Client: The target is trigger factor from Pseudomonadota, possibly a single domain of it: MNAQHPVPPARKLADFEGHWSLTRDIVHENGPPAFFEGEAHWTPQGDNLAYLEAGLLTVKGLAPIQGERRYLWGPDLTVYFEDGRVFHHVPARGGPVSHWCDPDQYDGRYDFTHWPSFEVEWQVSGPRKAYRMTSTYRRV

The starting nanobody, numbered sequentially along its chain, is: QVQLVESGGGLVQAGGSLRLSCAASGSTISRHNVGWYRQAPGKQRELVAAIFLSGRIIYADSVKGRFTLSRDNAKNTVYLQMNSLKPEDTAVYYCNVIIRRNYWGQGTQVTVSS

Consultant: The structures and binding effects here may be plausible, but all are computed rather than measured.

Client: The first round is R31W+I98S. In CDR1, R31 touches target V140. In CDR3, I98 lies against target G55 and L56 and hydrogen-bonds through its backbone to Q66.

Consultant: The predicted effect is strongly negative. No reliable binding mode emerges, so neither substitution can be blamed alone.

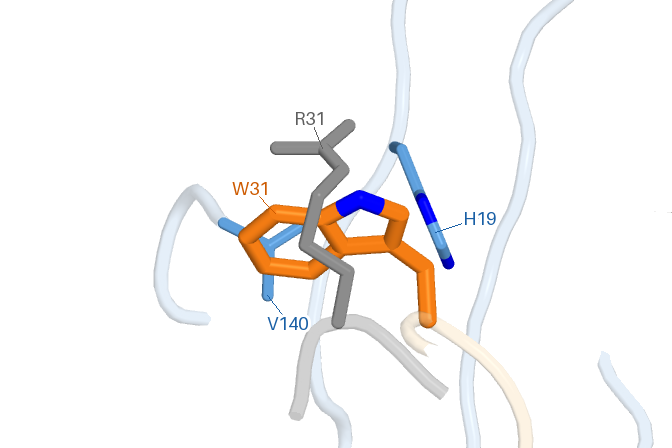
R31W near target H19 and V140, with the old side chain gray, the new one orange and target residues blue. Throughout, dashed lines are the polar contacts of just the one model drawn; the text goes by what most predictions agree on, which may be fewer bonds.

Client: What about R31F alone, at that same V140 contact?

Consultant: Predicted binding is greatly reduced. F31 still touches target V140 and adds a backbone hydrogen bond to H19, so the contacts don't explain the loss. This site may prefer a flexible, charged side chain to a ring.

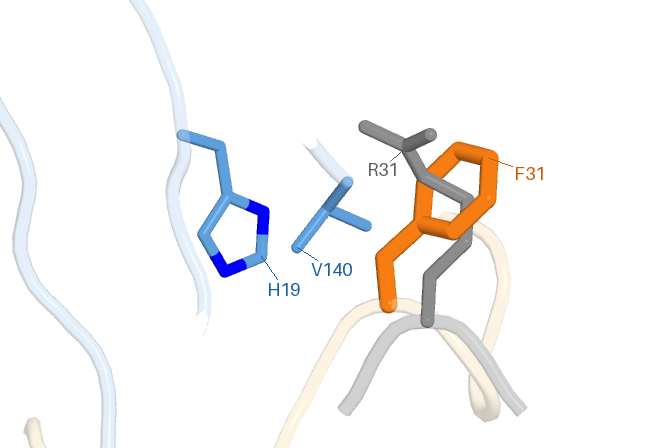
R31F near target H19 and V140.

Client: Next is N33S+R101H. N33 in CDR1 hydrogen-bonds to target E39 and the G38 backbone, and R101 in CDR3 to target Q66.

Consultant: The modelled interface improves, making this the best design so far. S33 keeps the E39 bonds but not the G38 one, H101 rests against target E68, and CDR2 loses touch with target T58. Serine may fit more easily beside E39, though either substitution could be responsible.

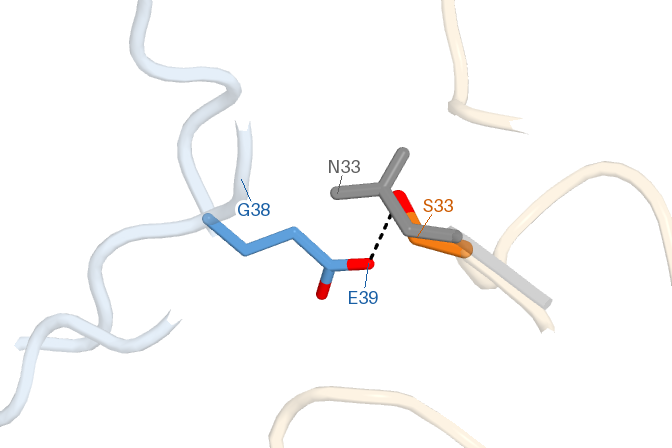
N33S beside target G38 and E39.

Client: On that design, what does I98G+I99L+H101R do? I98 covers target G55 and L56, I99 meets E39, H41 and L52 through A54, and H101 touches E68.

Consultant: This combination is expected to enhance affinity and becomes the best design so far. G98 makes little contact, while L99 takes over target G55, L56 and the backbone bond to Q66. The restored R101 hydrogen-bonds with target Q66 and E68, and binder H32 and R100 gain bonds too. Glycine may let the loop settle differently along the target strand, but no substitution is isolated.

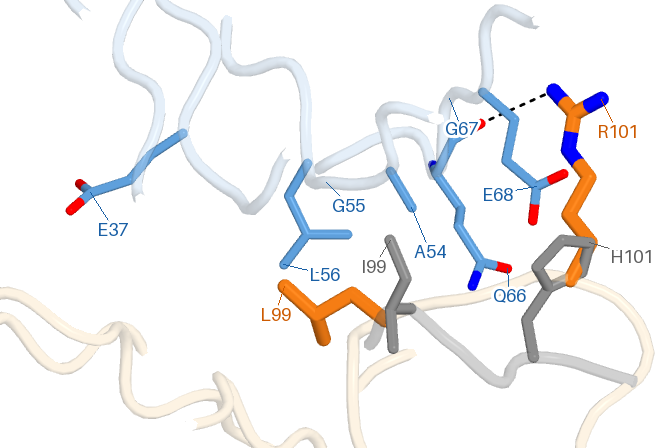
I99L and H101R among target A54, G55, L56, Q66 and E68.

Client: And L53Y+R56Y+R101S? In CDR2, L53 touches target S21 and E39, while R56 lies against F35 and forms a salt bridge with E37. R101 holds target Q66 and E68.

Consultant: Predicted binding drops sharply, with no dependable placement of the nanobody. Removing two arginines from an acidic surface is a plausible cause, as is crowding by tyrosine.

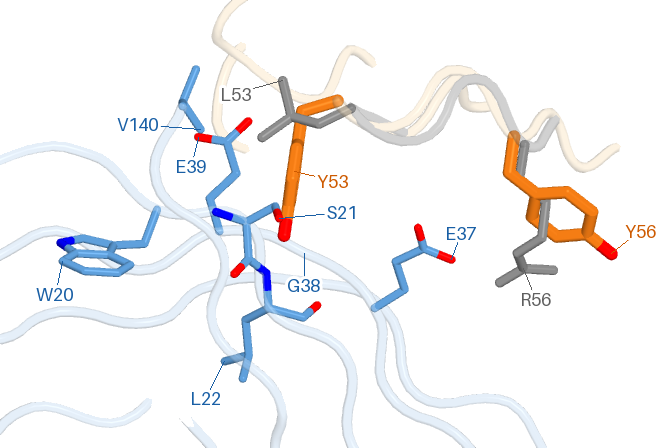
L53Y and R56Y overlaid on the earlier pose, near target S21, E37 and E39.

Client: How about H32Q+L53E? H32 in CDR1 touches target H19 and hydrogen-bonds to E39, and L53 sits against S21 and E39.

Consultant: The predicted effect is negative. Q32 touches target E39 without the bond, and E53 contacts V140 instead of its former partners. A carboxylate may be repelled by E39, although losing the histidine could also matter.

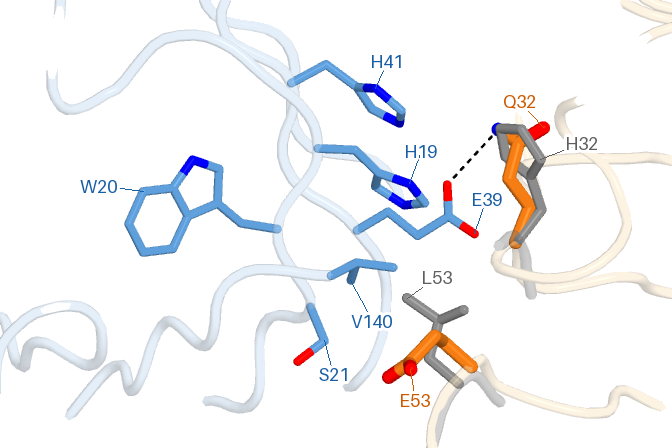
L53E and H32Q near target H19, S21, E39 and V140.

Client: S54G+R56S changes two CDR2 partners of target E37, one giving a hydrogen bond and the other a salt bridge.

Consultant: The modelled interface deteriorates badly, and the binder's position becomes uncertain. Glycine has no hydroxyl and serine no charge, so E37 probably loses both interactions.

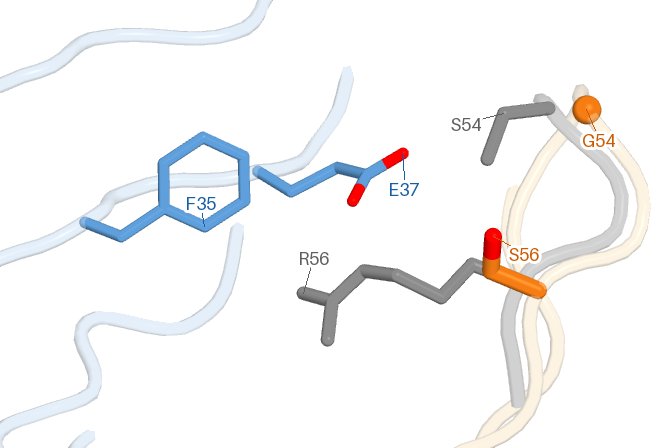
R56S and S54G overlaid on the earlier pose, beside target F35 and E37.

Client: What happens with G98F? The glycine only grazes target E39 and A54.

Consultant: It is expected to reduce affinity. F98 covers target A54, G55 and L56, but the pose shifts, L99 moves off that patch, and H32 loses its bond to target E39. The ring seems to compete with its own neighbour.

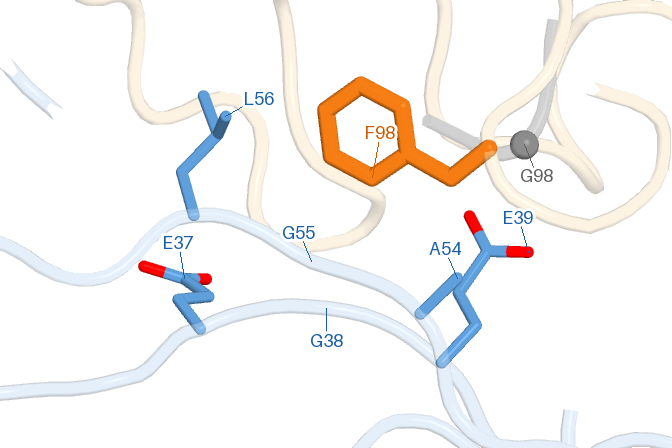
G98F near target E39, A54, G55 and L56.

Client: Now H32L+F52W+L99V. H32 bonds to target E39, F52 in CDR2 rests on E37 and L56, and L99 covers G55 and L56.

Consultant: Predicted binding is much reduced, and no convincing complex forms in the model. Leucine cannot replace the histidine's hydrogen bond, and the other two substitutions may fit poorly around target L56. Their effects can't be separated.

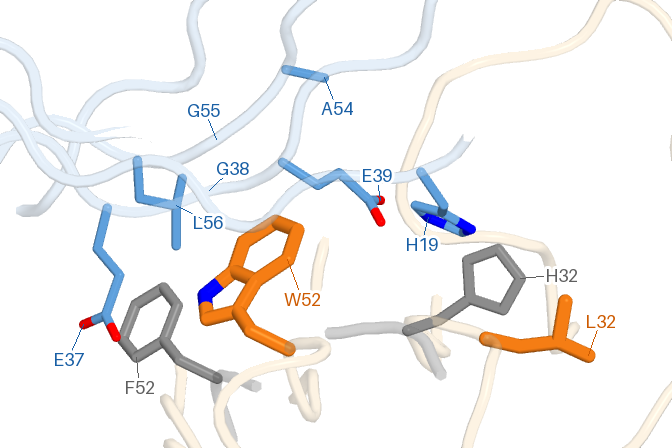
F52W and H32L near target H19, E37, E39 and L56.

Client: And L99F alone, where leucine meets target G55, L56 and Q66?

Consultant: Predicted binding is essentially unchanged, so leucine stays. F99 keeps those contacts and adds target A54, while R101 loses its bond to the Q66 backbone. The patch appears to accept either hydrophobic side chain.

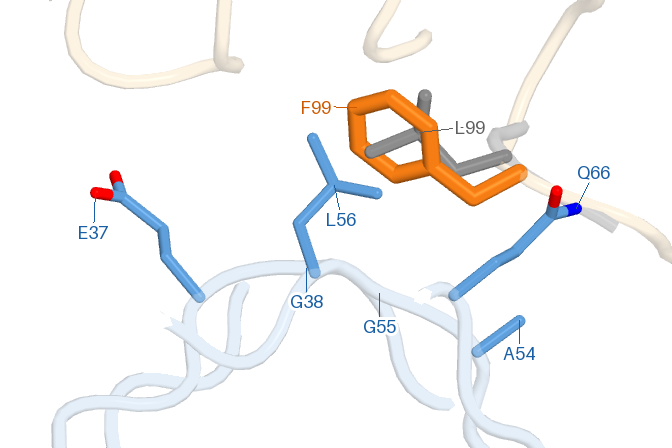
L99F against target A54, G55, L56 and Q66.

Client: The next round is L53T+G98K. L53 contacts target S21 and E39, and G98 lies lightly by E39 and A54.

Consultant: A large loss of affinity is expected. T53 exchanges target S21 for V140. K98 forms a salt bridge with target E68, but L99 loses G55, L56 and Q66, which may outweigh the new charge pair.

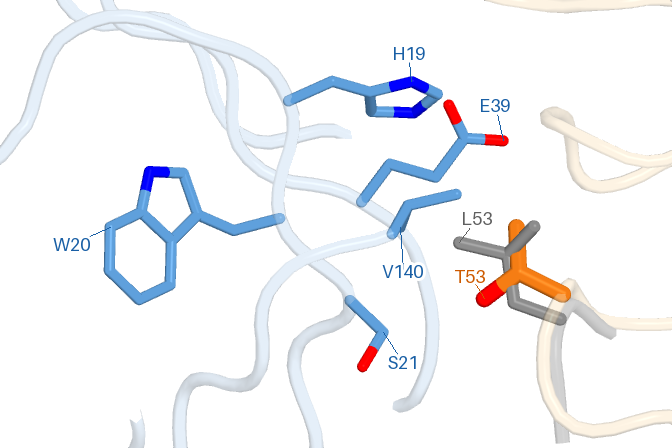
L53T near target S21, E39 and V140.

Client: What of S33G+A50P+S54A? S33 hydrogen-bonds to target E39 and S54 to E37, while A50 in CDR2 just brushes L56.

Consultant: The predicted effect is heavily negative. G33 keeps only the backbone bond, and A54 of the binder no longer bonds to target E37. P50 meets target L56, but L99 loses it. The missing hydroxyls or backbone strain from proline could be responsible.

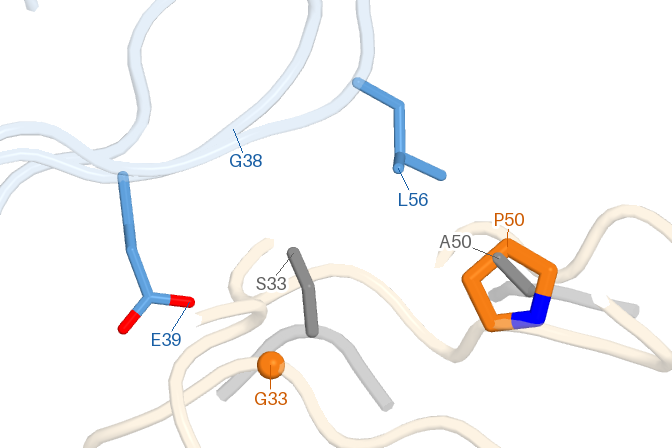
S33G and A50P near target G38, E39 and L56.

Client: L53I swaps isomers at the contact with target S21 and E39. How does it fare?

Consultant: Predicted binding is improved, and this is now the best design so far. I53 touches the same two residues, while S33 and R100 each lose a hydrogen bond, so the contacts don't account for the gain. Isoleucine's branching near the backbone may simply fit better.

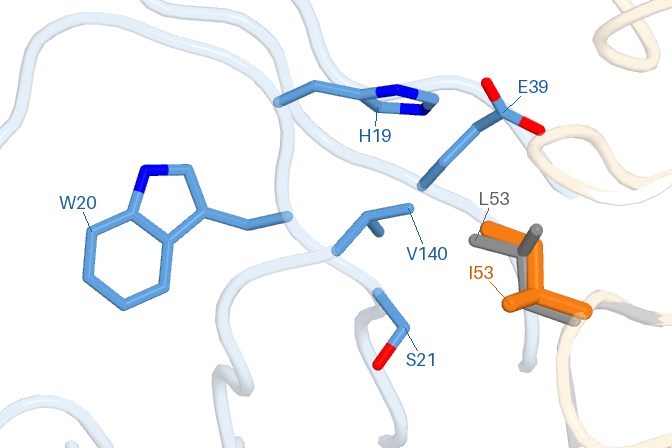
L53I beside target S21 and E39.

Client: From there, consider R31S+L99D+R101N. R31 hydrogen-bonds with target H19 and V140, L99 covers G55 and L56, and R101 bonds with Q66 and E68.

Consultant: The modelled interface deteriorates severely, leaving no trustworthy pose. Aspartate would put a charge on a nonpolar patch, and losing two arginines probably weakens attraction to this acidic face.

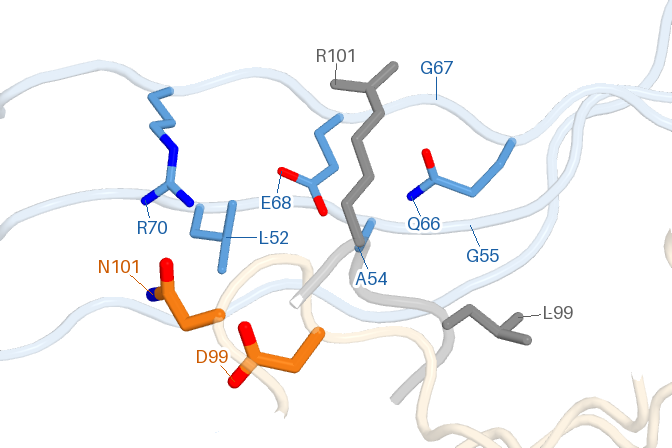
L99D and R101N overlaid on the earlier pose, near target G55, Q66 and E68.

Client: And R56M+I58L+R101G? R56 pairs with target E37, I58 in CDR2 touches P64, and R101 lies along Q66 and E68.

Consultant: These are expected to reduce affinity greatly, and the binding mode is unresolved. Methionine cannot make the salt bridge, and glycine has no side chain to lay along the strand. The role of I58L is unknown.

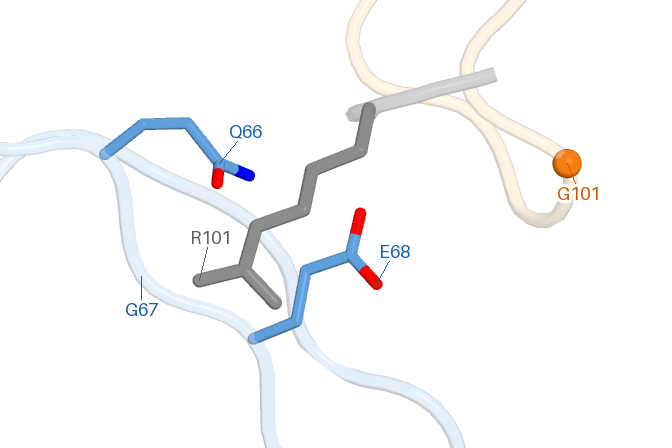
R101G overlaid on the earlier pose, beside target Q66, G67 and E68.

Client: How does S33N+F52M+S54V do? The S33 backbone bonds to target E39, F52 contacts E37 and L56, and S54 bonds to E37.

Consultant: Predicted binding falls steeply, with no well-defined docking. Asparagine was compatible with the starting pose, so the lost ring at 52 or hydroxyl at 54 seems the likelier cause.

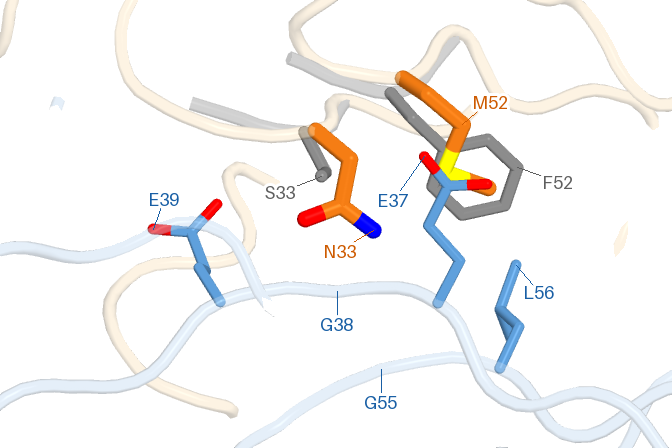
F52M and S33N overlaid on the earlier pose, near target E37, E39 and L56.

Client: Then S54T+R100H+R101S. S54 bonds to target E37, R100 in CDR3 touches L52, and R101 engages Q66 and E68.

Consultant: The predicted effect is very unfavourable. The nanobody adopts a different pose, with T54 bonding to target E39, H100 bonding to E68, and S101 making no lasting contact. The arginine pair may have helped hold the original orientation.

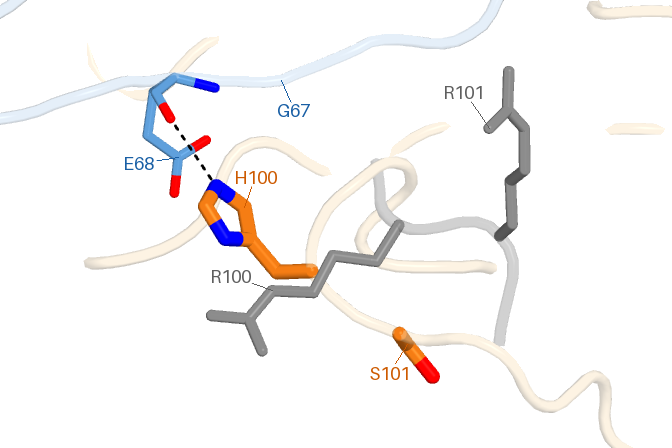
R100H and R101S near target G67 and E68, with the old binder overlaid on the new pose.

Client: What about G98K alone, replacing the glycine near target E39 and A54?

Consultant: Predicted binding is greatly reduced. K98 again pairs with target E68, and L99 again loses G55, L56 and Q66, this time with no second substitution involved. Together with G98F, this suggests that a large side chain at 98 dislodges L99.

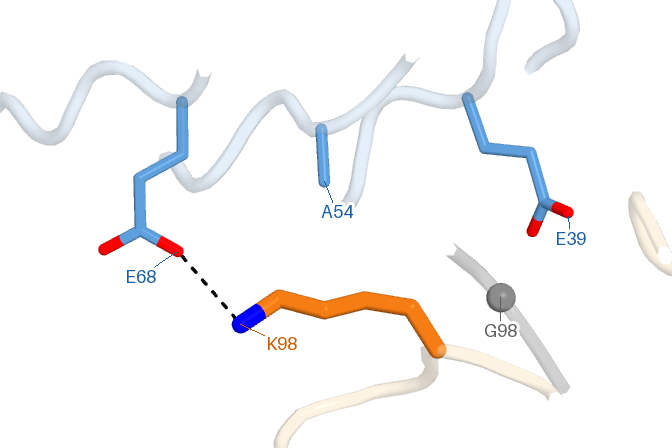
G98K near target E39, A54 and E68.

Client: Which design is best overall?

Consultant: The one carrying N33S+L53I+I98G+I99L, whose predicted binding is far better than the start's: QVQLVESGGGLVQAGGSLRLSCAASGSTISRHSVGWYRQAPGKQRELVAAIFISGRIIYADSVKGRFTLSRDNAKNTVYLQMNSLKPEDTAVYYCNVGLRRNYWGQGTQVTVSS

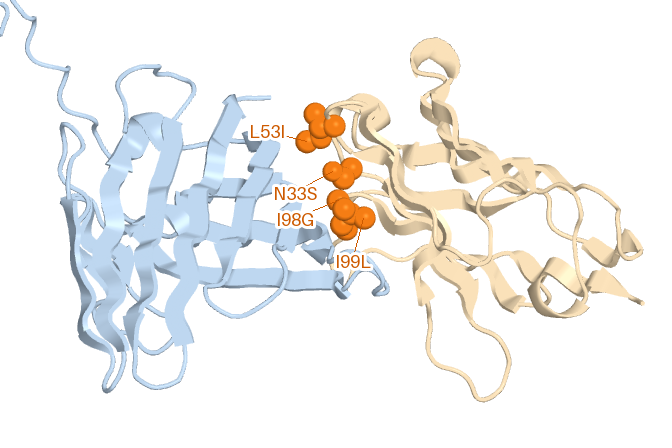
The final complex, with the target pale blue, the binder pale orange and side chains that differ from the start as orange spheres.

Client: What does this target want from a binder?

Consultant: The predictions favor nonpolar cover for target G55, L56 and P64. Leucine or phenylalanine works at binder 99, with glycine at 98 leaving it room, and L47, F52 and I58 surround the patch. At binder 53, isoleucine is preferred to leucine against target S21 and E39.

They also favor hydrogen-bond donors and positive charge facing the acidic residues. Binder S54 and R56 meet target E37, H32 and the S33 backbone meet E39, and R101 lies along Q66 and E68, though histidine there also featured in an improved design. At the edge, R31 by target H19 and V140 does much better than phenylalanine. Most of these assignments rest on combined substitutions and so are less certain than those at 31, 53, 98 and 99.

The predictions argue against bulk at 98 beside L99, acidic residues at 53 or 99, and stripping away the partners of target E37. A new contact, even a salt bridge, appears to be a poor trade if it pulls binder 99 off its patch.